Substitutions in a nanobody designed against an anti-sigma factor antagonist

Target, anti-sigma factor antagonist: MTHELTVRSRTGPAGPVIALAGELDHHTAPQVRALLPGLALRPGQQLVVDLARLTLCDSSGITVLIAARNLALAADATVVLTAVPDRVSRIIRTVGLEQVFHTHPTAQAAEAAWTPPSDSAPLLPPGR

Starting nanobody, numbered sequentially along the chain: QVQLQESGGGLVQAGGSLRLSCAASGTSGIILLMGWYRQAPGKERELVAGINIFGNTKYADSVKSRFTISRDNAKNTVYLQMNSLKPEDTAVYYCAAIIVDDSLEKYWGQGTQVTVSS

Predicted complex (target, then binder):
């Protein structure tokens, strides 16, 4: 039995893009979780998780998507999923997360929708 | 072995309140979704309320604004506060959870009876 996942990364205009190809499950999820802390994600950026070539995702795979989201939020950034296969969309819905993840058809569409951060928009004005 | 244990059911007069609890044990896995279903005699089991890992909630239209679901992640426990109860709320209430494992199967409690008299 062989459970294979390939992770490829690049720097896009809005932030890091990671592409997952193959099976994201109990056997392969640790590989992705180990890579996440090394992403150079800055405030206002967008982490793109490209799922176009993902062939399998189980509940362990869902925890990877959750971890990616938590990493992005901790960095004052966002996460988006791109090219989500119908099977993966159904799993996200089954576990009650359909409203949690923003999705786009492609990484290009996610980049086109992204708004660069404003220098004049502090997140903590002192006025309450 | 995963177990879901419901409590808090009983007999109550119309207009009254009950609070149901459901504690999950026998697992170290992340609980992605917890919720309550109910089944009245002769009817199919229906979703009453659900709450995901982030605290987002969903309610059946028939209980909206009267019932409130909440979750204590430290105790792996979900609660259902049922106010303004009506005789049509009479049913067996079942706790359900989806837990991270090799499947996406729903785990079920044994059920707790709620009876609302007029």
């Amino acid at each position: 039995m062989t459970h294979e996942l390939t992770v490829r990364s690049r720097t896009g205009p809005a932030g890091p893009v990671i592409a997952l190809a193959g099976e994201l499950d109990h056997h392969t999820a640790p590989q992705v979780r180990a890579l996440l802390p090394g992403l150079a994600l800055r405030p206002g950026q967008q982490l793109v998780v490209d799922l176009a070539r993902l062939t399998l995702c189980d509940s362990s795979g869902i925890t990877v998507l959750i971890a990616a989201r938590n990493l992005a939020l901790a960095a004052d950034a966002t996460v988006v999923l791109t090219a989500v296969p119908d099977r993966v969309s159904r799993i996200i819905r089954t576990v009650g997360l359909e409203q949690v993840f923003h999705t786009h058809p492609t990484a290009q569409a996610a980049e086109a929708a992204w708004t660069p951060p404003s220098d004049s928009a502090p997140l903590l004005p002192p006025g309450r | 072995q995963v177990q879901l244990q419901e409590s808090g059911g009983g007999l109550v007069q119309a207009g009254g309140s009950l609070r149901l609890s459901c504690a999950a044990s026998g697992t170290s896995g992340i609980i992605l979704l917890m919720g309550w279903y109910r089944q009245a005699p002769g009817k199919e089991r229906e979703l009453v309320a659900g709450i995901n890992i982030f605290g987002n909630t969903k309610y059946a239209d028939s209980v909206k604004s009267r019932f409130t679901i909440s979750r204590d992640n430290a105790k792996n426990t979900v609660y259902l506060q049922m106010n303004s109860l009506k005789p049509e709320d009479t049913a067996v209430y079942y706790c359900a959870a989806i837990i991270v494992d090799d499947s996406l199967e729903k785990y079920w409690g044994q059920g707790t009876q709620v009876t609302v008299s007029s």

All structures and outcomes here are predictions, with no affinity measurements behind them.

Candidate 1 introduces Asp101→Lys and Leu104→Lys into the nanobody's CDR3 and ranks lower than the starting design. Asp101 makes a backbone hydrogen bond to target Ser59, and Leu104 rests against target Ser59 and Ile91, whereas neither lysine holds a steady contact. The pose shifts, creating some contacts elsewhere but breaking others, including the salt bridge between binder Lys58 and target Glu98. The starting design remains the best design so far.

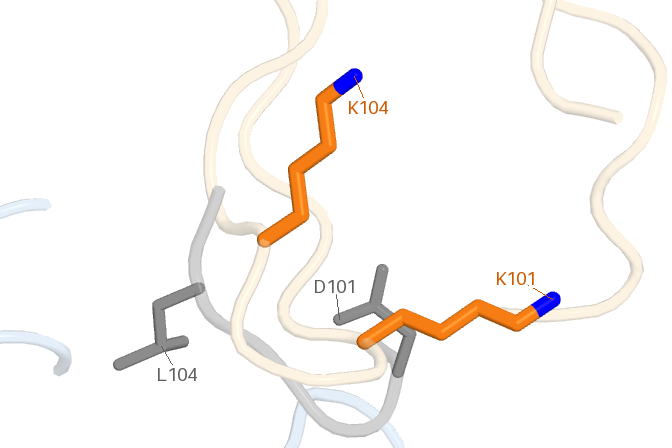
Asp101→Lys and Leu104→Lys, with the old binder overlaid on the new pose, old side chains gray and new ones orange; target residues, blue in close-ups, are too distant to appear here. The close-ups each come from a single predicted structure, whose polar contacts are dashed; the text goes by what most predictions agree on, which may be fewer bonds.

Candidate 2 pairs Ile99→Val with Leu104→Lys and is far inferior by the score. No reliable pose emerges. Binder Ile99 only grazes target Ser59, so the likelier cause is a charge replacing the leucine beside nonpolar target Ile91. The contacts do not explain why this pair fares worse than the preceding one.

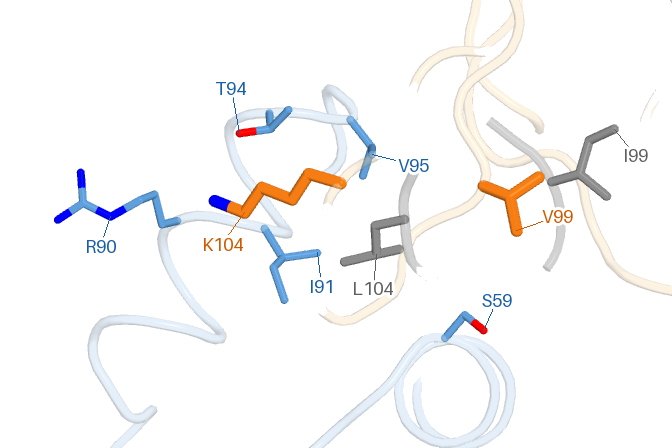
Ile99→Val and Leu104→Lys with target Ser59, Arg90, Ile91, Thr94 and Val95.

Candidate 3, with Asn52→Asp and Asp101→Thr, is predicted to destabilize the complex greatly. In CDR2, Asn52 hydrogen-bonds to the backbone of target Gly96 and lies against target Leu97. Aspartate has a similar shape but adds a charge and lacks the amide hydrogen-bond donor. That may explain why the variant cannot be placed with confidence, although Thr101 could also contribute.

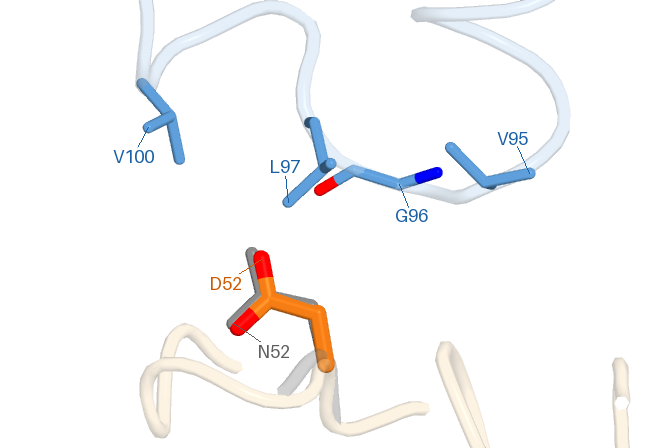
Asn52→Asp overlaid on the earlier pose, near target Val95, Gly96 and Leu97.

Phe54→His and Leu104→Tyr make up candidate 4, which underperforms severely in silico. Binder Phe54 sits among target Ile66, Arg69, Leu97 and Val100, a largely hydrophobic patch that probably suits phenylalanine better than the smaller, more polar histidine. Tyrosine meanwhile adds bulk where leucine meets target Ser59 and Ile91. The pose is uncertain, and the two effects cannot be separated.

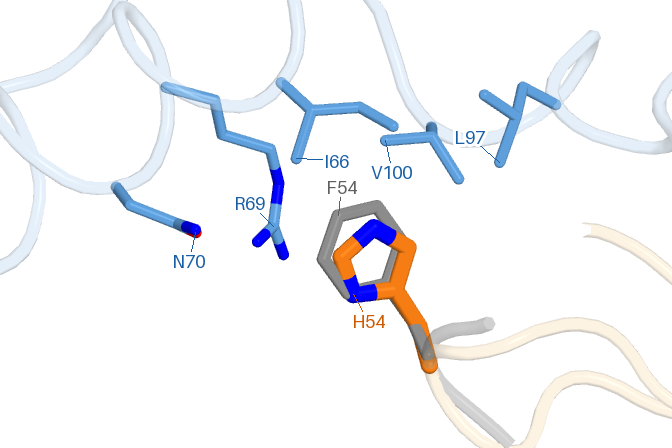
Phe54→His overlaid on the earlier pose, among target Ile66, Arg69, Leu97 and Val100.

Candidate 5 carries Ile30→Leu and Phe54→Pro and ranks far lower. It has no dependable pose. Binder Ile30 makes only marginal contact with target Thr63, and its replacement is conservative. Proline seems the more damaging change, since it removes the aromatic ring from the hydrophobic patch and constrains the CDR2 backbone.

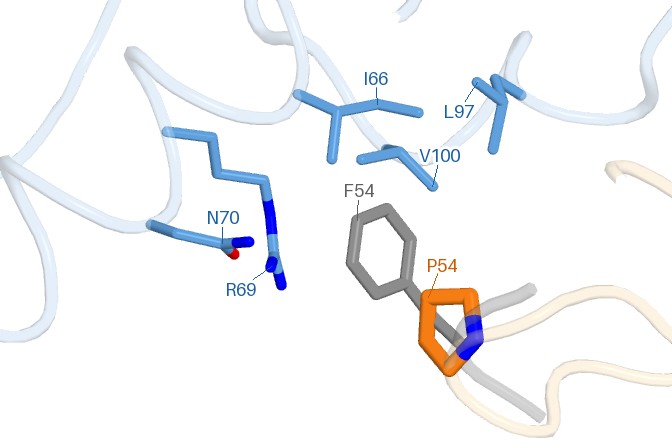
Phe54→Pro overlaid on the earlier pose, facing target Ile66, Arg69, Leu97 and Val100.

Candidate 6 combines Leu32→Trp, Leu33→Ile and Asp101→Glu and is markedly inferior by the score. Both CDR1 leucines lie against target Val95, and Asp101 bonds through its backbone to target Ser59. The variant finds no convincing placement. Tryptophan may be too large for position 32, though altered branching at 33 or the longer acid at 101 may also matter.

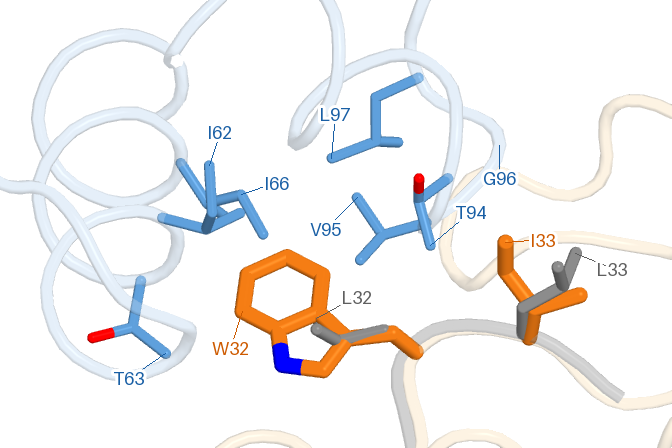
Leu32→Trp and Leu33→Ile overlaid on the earlier pose, with target Ile62, Ile66, Val95 and Leu97.

With Leu32→Val and Asn56→Leu, candidate 7 underperforms the starting design in silico. Val32 still meets target Val95, and Leu56 engages target Gln99 and Val100, where asparagine only brushed the latter. In CDR3, however, binder Val100 leaves target Thr63, and Leu104 trades target Ser59 and Ile91 for Val95. These losses, or the shorter side chain at 32, may outweigh the gain at 56.

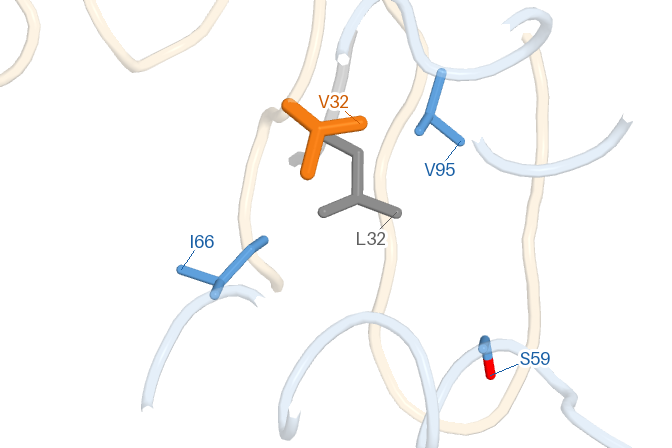
Leu32→Val with target Ser59, Ile66 and Val95.

Candidate 8 combines Asn56→Tyr, Ile98→Thr and Leu104→Ile and ranks higher than the starting design. Tyr56 lies against target Gln99 and Val100, plausibly covering surface that asparagine leaves unused. Binder position 98 moves its contact from target Thr94 to Val95, while Ile104 keeps target Ser59 and exchanges Ile91 for Val95. Elsewhere, binder Leu33 gains target Gly96 and Asp102 gains a backbone hydrogen bond to target Ser59, although binder Val100 loses target Thr63. No single substitution can be credited, and all three are carried forward in the best design so far.

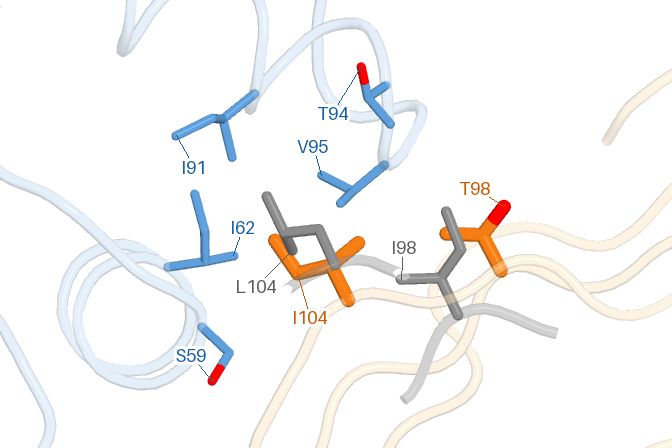
Ile98→Thr and Leu104→Ile with target Ser59, Ile91, Thr94 and Val95.

Candidate 9 adds Leu32→Trp and Phe54→Gln and is predicted to destabilize the complex severely relative to candidate 8. Leu32 touches target Val95, and Phe54 touches target Arg69, Leu97 and Val100; their replacements yield no trustworthy pose. Crowding at 32 and the loss of a hydrophobic ring at 54 are both plausible causes, consistent with earlier candidates.

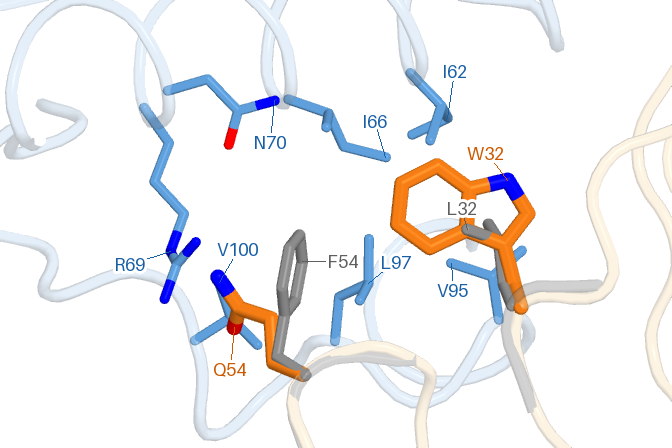
Leu32→Trp and Phe54→Gln overlaid on the earlier pose, with target Ile66, Arg69, Val95, Leu97 and Val100.

Candidate 10, bearing Asn52→Phe, Tyr56→Gly and Ile104→Trp, ranks far lower. Its placement is unresolved. Phenylalanine cannot supply a side-chain hydrogen bond to target Gly96, glycine has no side chain to lay against target Gln99 and Val100, and tryptophan may overfill the space by target Ser59 and Val95. Any of these could be responsible.

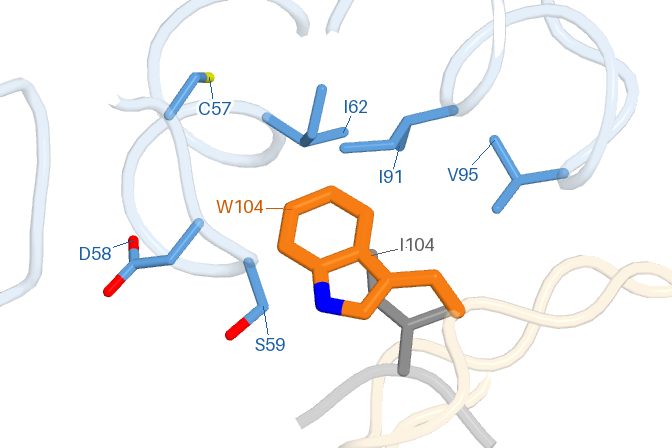
Ile104→Trp with target Asp58, Ser59, Ile62, Ile91 and Val95.

Leu33→Trp and Ile104→Asp leave candidate 11 far inferior by the score. Both original residues contact target Val95, with Leu33 also meeting target Gly96 and Ile104 meeting target Ser59. No reliable complex is modelled. A bulky ring on one side of this valine and a carboxylate on another are probably poor replacements for aliphatic packing.

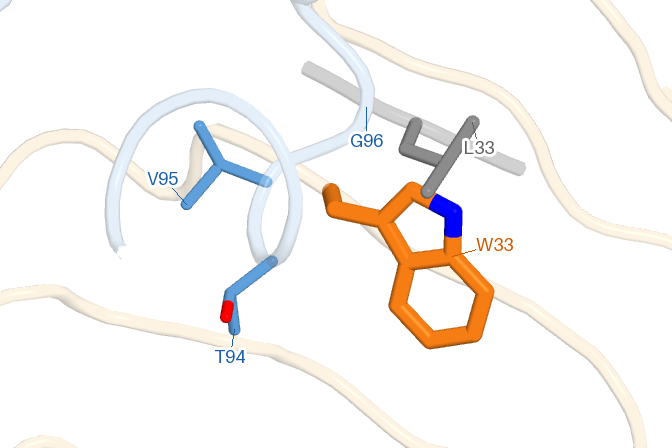
Leu33→Trp with target Thr94, Val95 and Gly96.

Candidate 12 carries the binder substitutions Leu33→Phe and Val100→Thr and underperforms greatly in silico. Its pose is undetermined. The rigid phenyl ring may not fit where leucine meets target Val95 and Gly96. Threonine preserves valine's shape but makes the side chain facing target Ser59 more polar, which could also carry a cost.

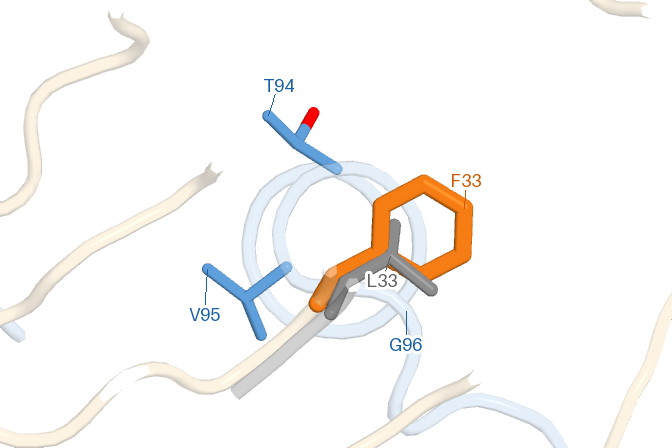
Leu33→Phe with target Thr94, Val95 and Gly96.

Candidate 13, with Asp101→Tyr and Asp102→Ser, ranks lower than candidate 8. Both aspartates make backbone hydrogen bonds to target Ser59. Ser102 preserves its bond, but Tyr101 retains only a glancing contact. Losing that bond is a reasonable explanation and suggests that a side chain can influence a backbone interaction, perhaps through loop shape.

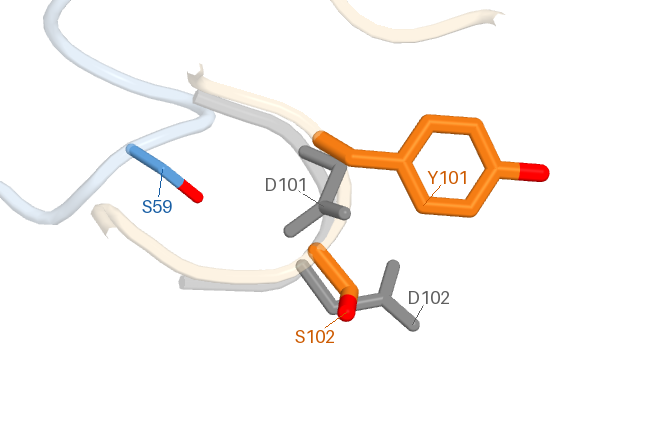
Asp101→Tyr and Asp102→Ser beside target Ser59.

Candidate 14 carries the binder substitutions Leu32→Ile and Val100→Ile and is predicted to stabilize the complex relative to candidate 8. Ile32 keeps target Val95 and adds Leu97, while Ile100 keeps target Ser59 and reaches Ile62. A relocated branch and one extra carbon thus appear to extend hydrophobic packing without sacrificing existing contacts, although their separate contributions are unknown. Both are retained, making this the best design so far.

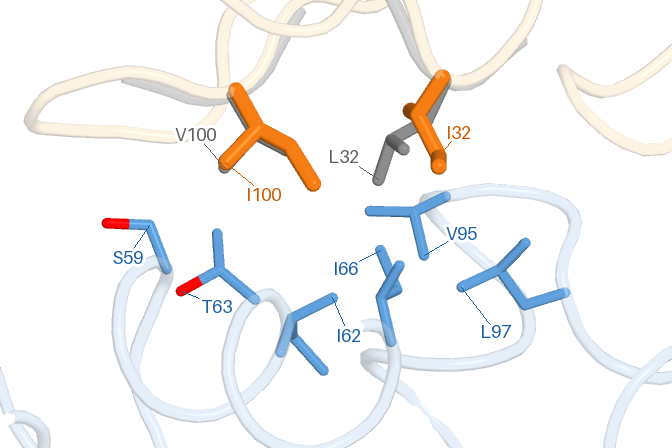
Binder Leu32→Ile and Val100→Ile with target Ser59, Ile62, Val95 and Leu97.

In candidate 15, Ile32→Leu, Leu33→Phe and Tyr56→Gly give a design far inferior to candidate 14 by the score. No credible pose results. Leucine at 32 previously lacked the contact with target Leu97 but supported a defined complex. Suspicion therefore falls more on the ring introduced beside target Val95 and Gly96 and the ring removed from target Gln99 and Val100.

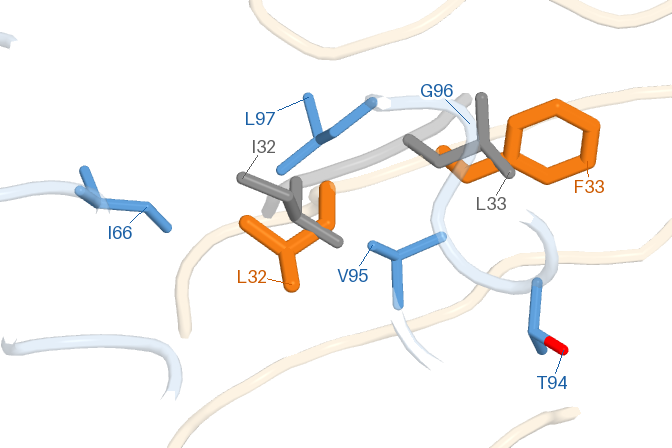
Ile32→Leu and Leu33→Phe with target Ile66, Val95, Gly96 and Leu97.

Candidate 16 introduces Ile32→Leu, Tyr56→Thr and Thr98→Ile and ranks far lower. It cannot be positioned reliably. The substitutions remove the isoleucine contacting target Val95 and Leu97 and the tyrosine contacting target Gln99 and Val100, whereas Thr98 only skims target Thr94 and Val95. Yet the starting design holds a pose with Leu32, Ile98 and little contact at 56, so the contacts do not fully explain so large a drop.

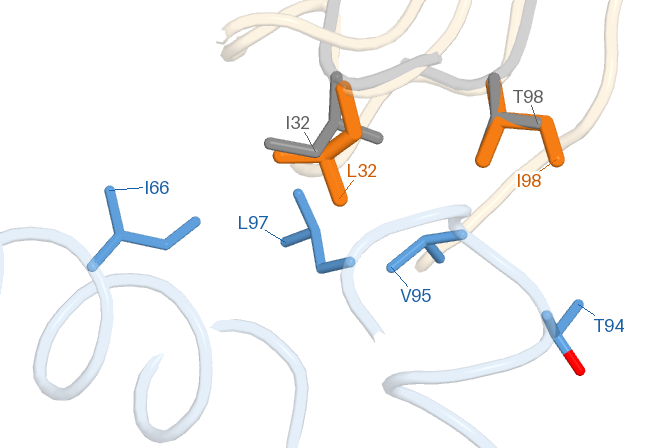
Ile32→Leu and Thr98→Ile with target Ile66, Thr94, Val95 and Leu97.

Candidate 17 combines Ile32→Leu, Leu33→Phe and Ser103→Ile and underperforms candidate 14 by a wide margin in silico. Again the pose is uncertain. Binder Ser103 hardly reaches target Ser59, while Ile32 and Leu33 together cover target Val95 through Leu97. Phe33 recurs from candidates 12 and 15, which suggests a poor fit, although it is never tested alone.

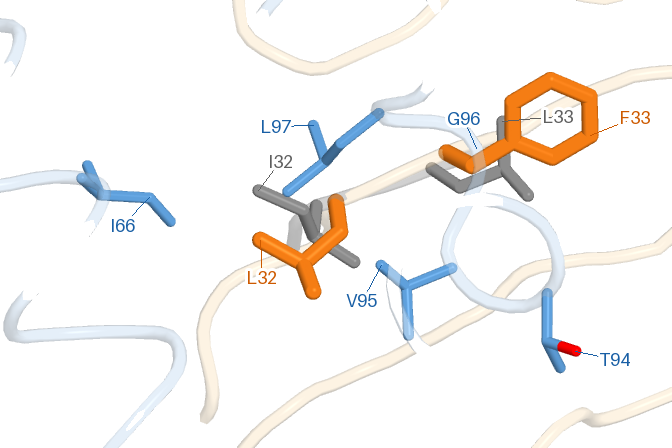
Ile32→Leu and Leu33→Phe beside target Ile66 and Thr94 through Leu97.

Candidate 14 is the best design overall. It carries Leu32→Ile, Asn56→Tyr, Ile98→Thr, Val100→Ile and Leu104→Ile, ranks far higher than the starting nanobody, and has a confidently predicted interface.

Final nanobody: QVQLQESGGGLVQAGGSLRLSCAASGTSGIIILMGWYRQAPGKERELVAGINIFGYTKYADSVKSRFTISRDNAKNTVYLQMNSLKPEDTAVYYCAATIIDDSIEKYWGQGTQVTVSS

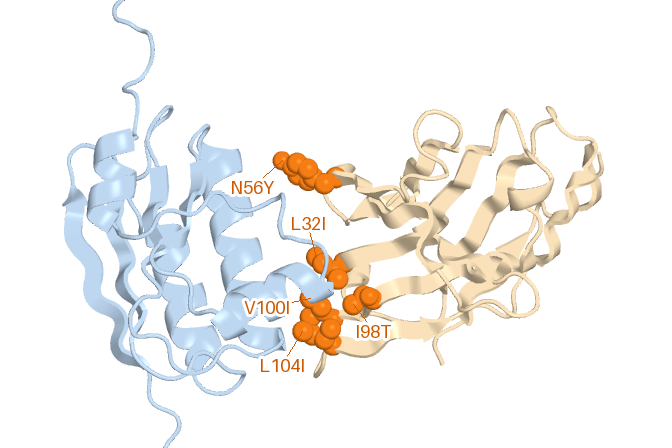
The whole final complex, with the target pale blue, the binder pale orange and side chains that differ from the start as orange spheres.

The predictions favor a binder that surrounds target Val95, Leu97 and Ile62 with medium-sized aliphatic side chains: isoleucine at binder positions 32, 100 and 104, and leucine at 33. Aromatic rings are favored in CDR2, with Phe54 against target Arg69, Leu97 and Val100, and Tyr56 against target Gln99 and Val100. Polar contacts complete the modelled interface. Binder Asn52 hydrogen-bonds to the backbone of target Gly96, Thr57 makes a backbone hydrogen bond to target Gln99, Lys58 forms a salt bridge with target Glu98, and the backbones of Asp101 and Asp102 hold target Ser59.

The predictions disfavor designs with aromatic residues at binder positions 32, 33 or 104, a charge at 104, glycine or threonine at 56, or a replacement for Asn52, Phe54 or Asp101. Because every candidate changes several residues, these preferences are inferred from combinations. Together they favor modest aliphatic adjustments in CDR1 and CDR3 that leave the CDR2 rings and the hydrogen bonds in place.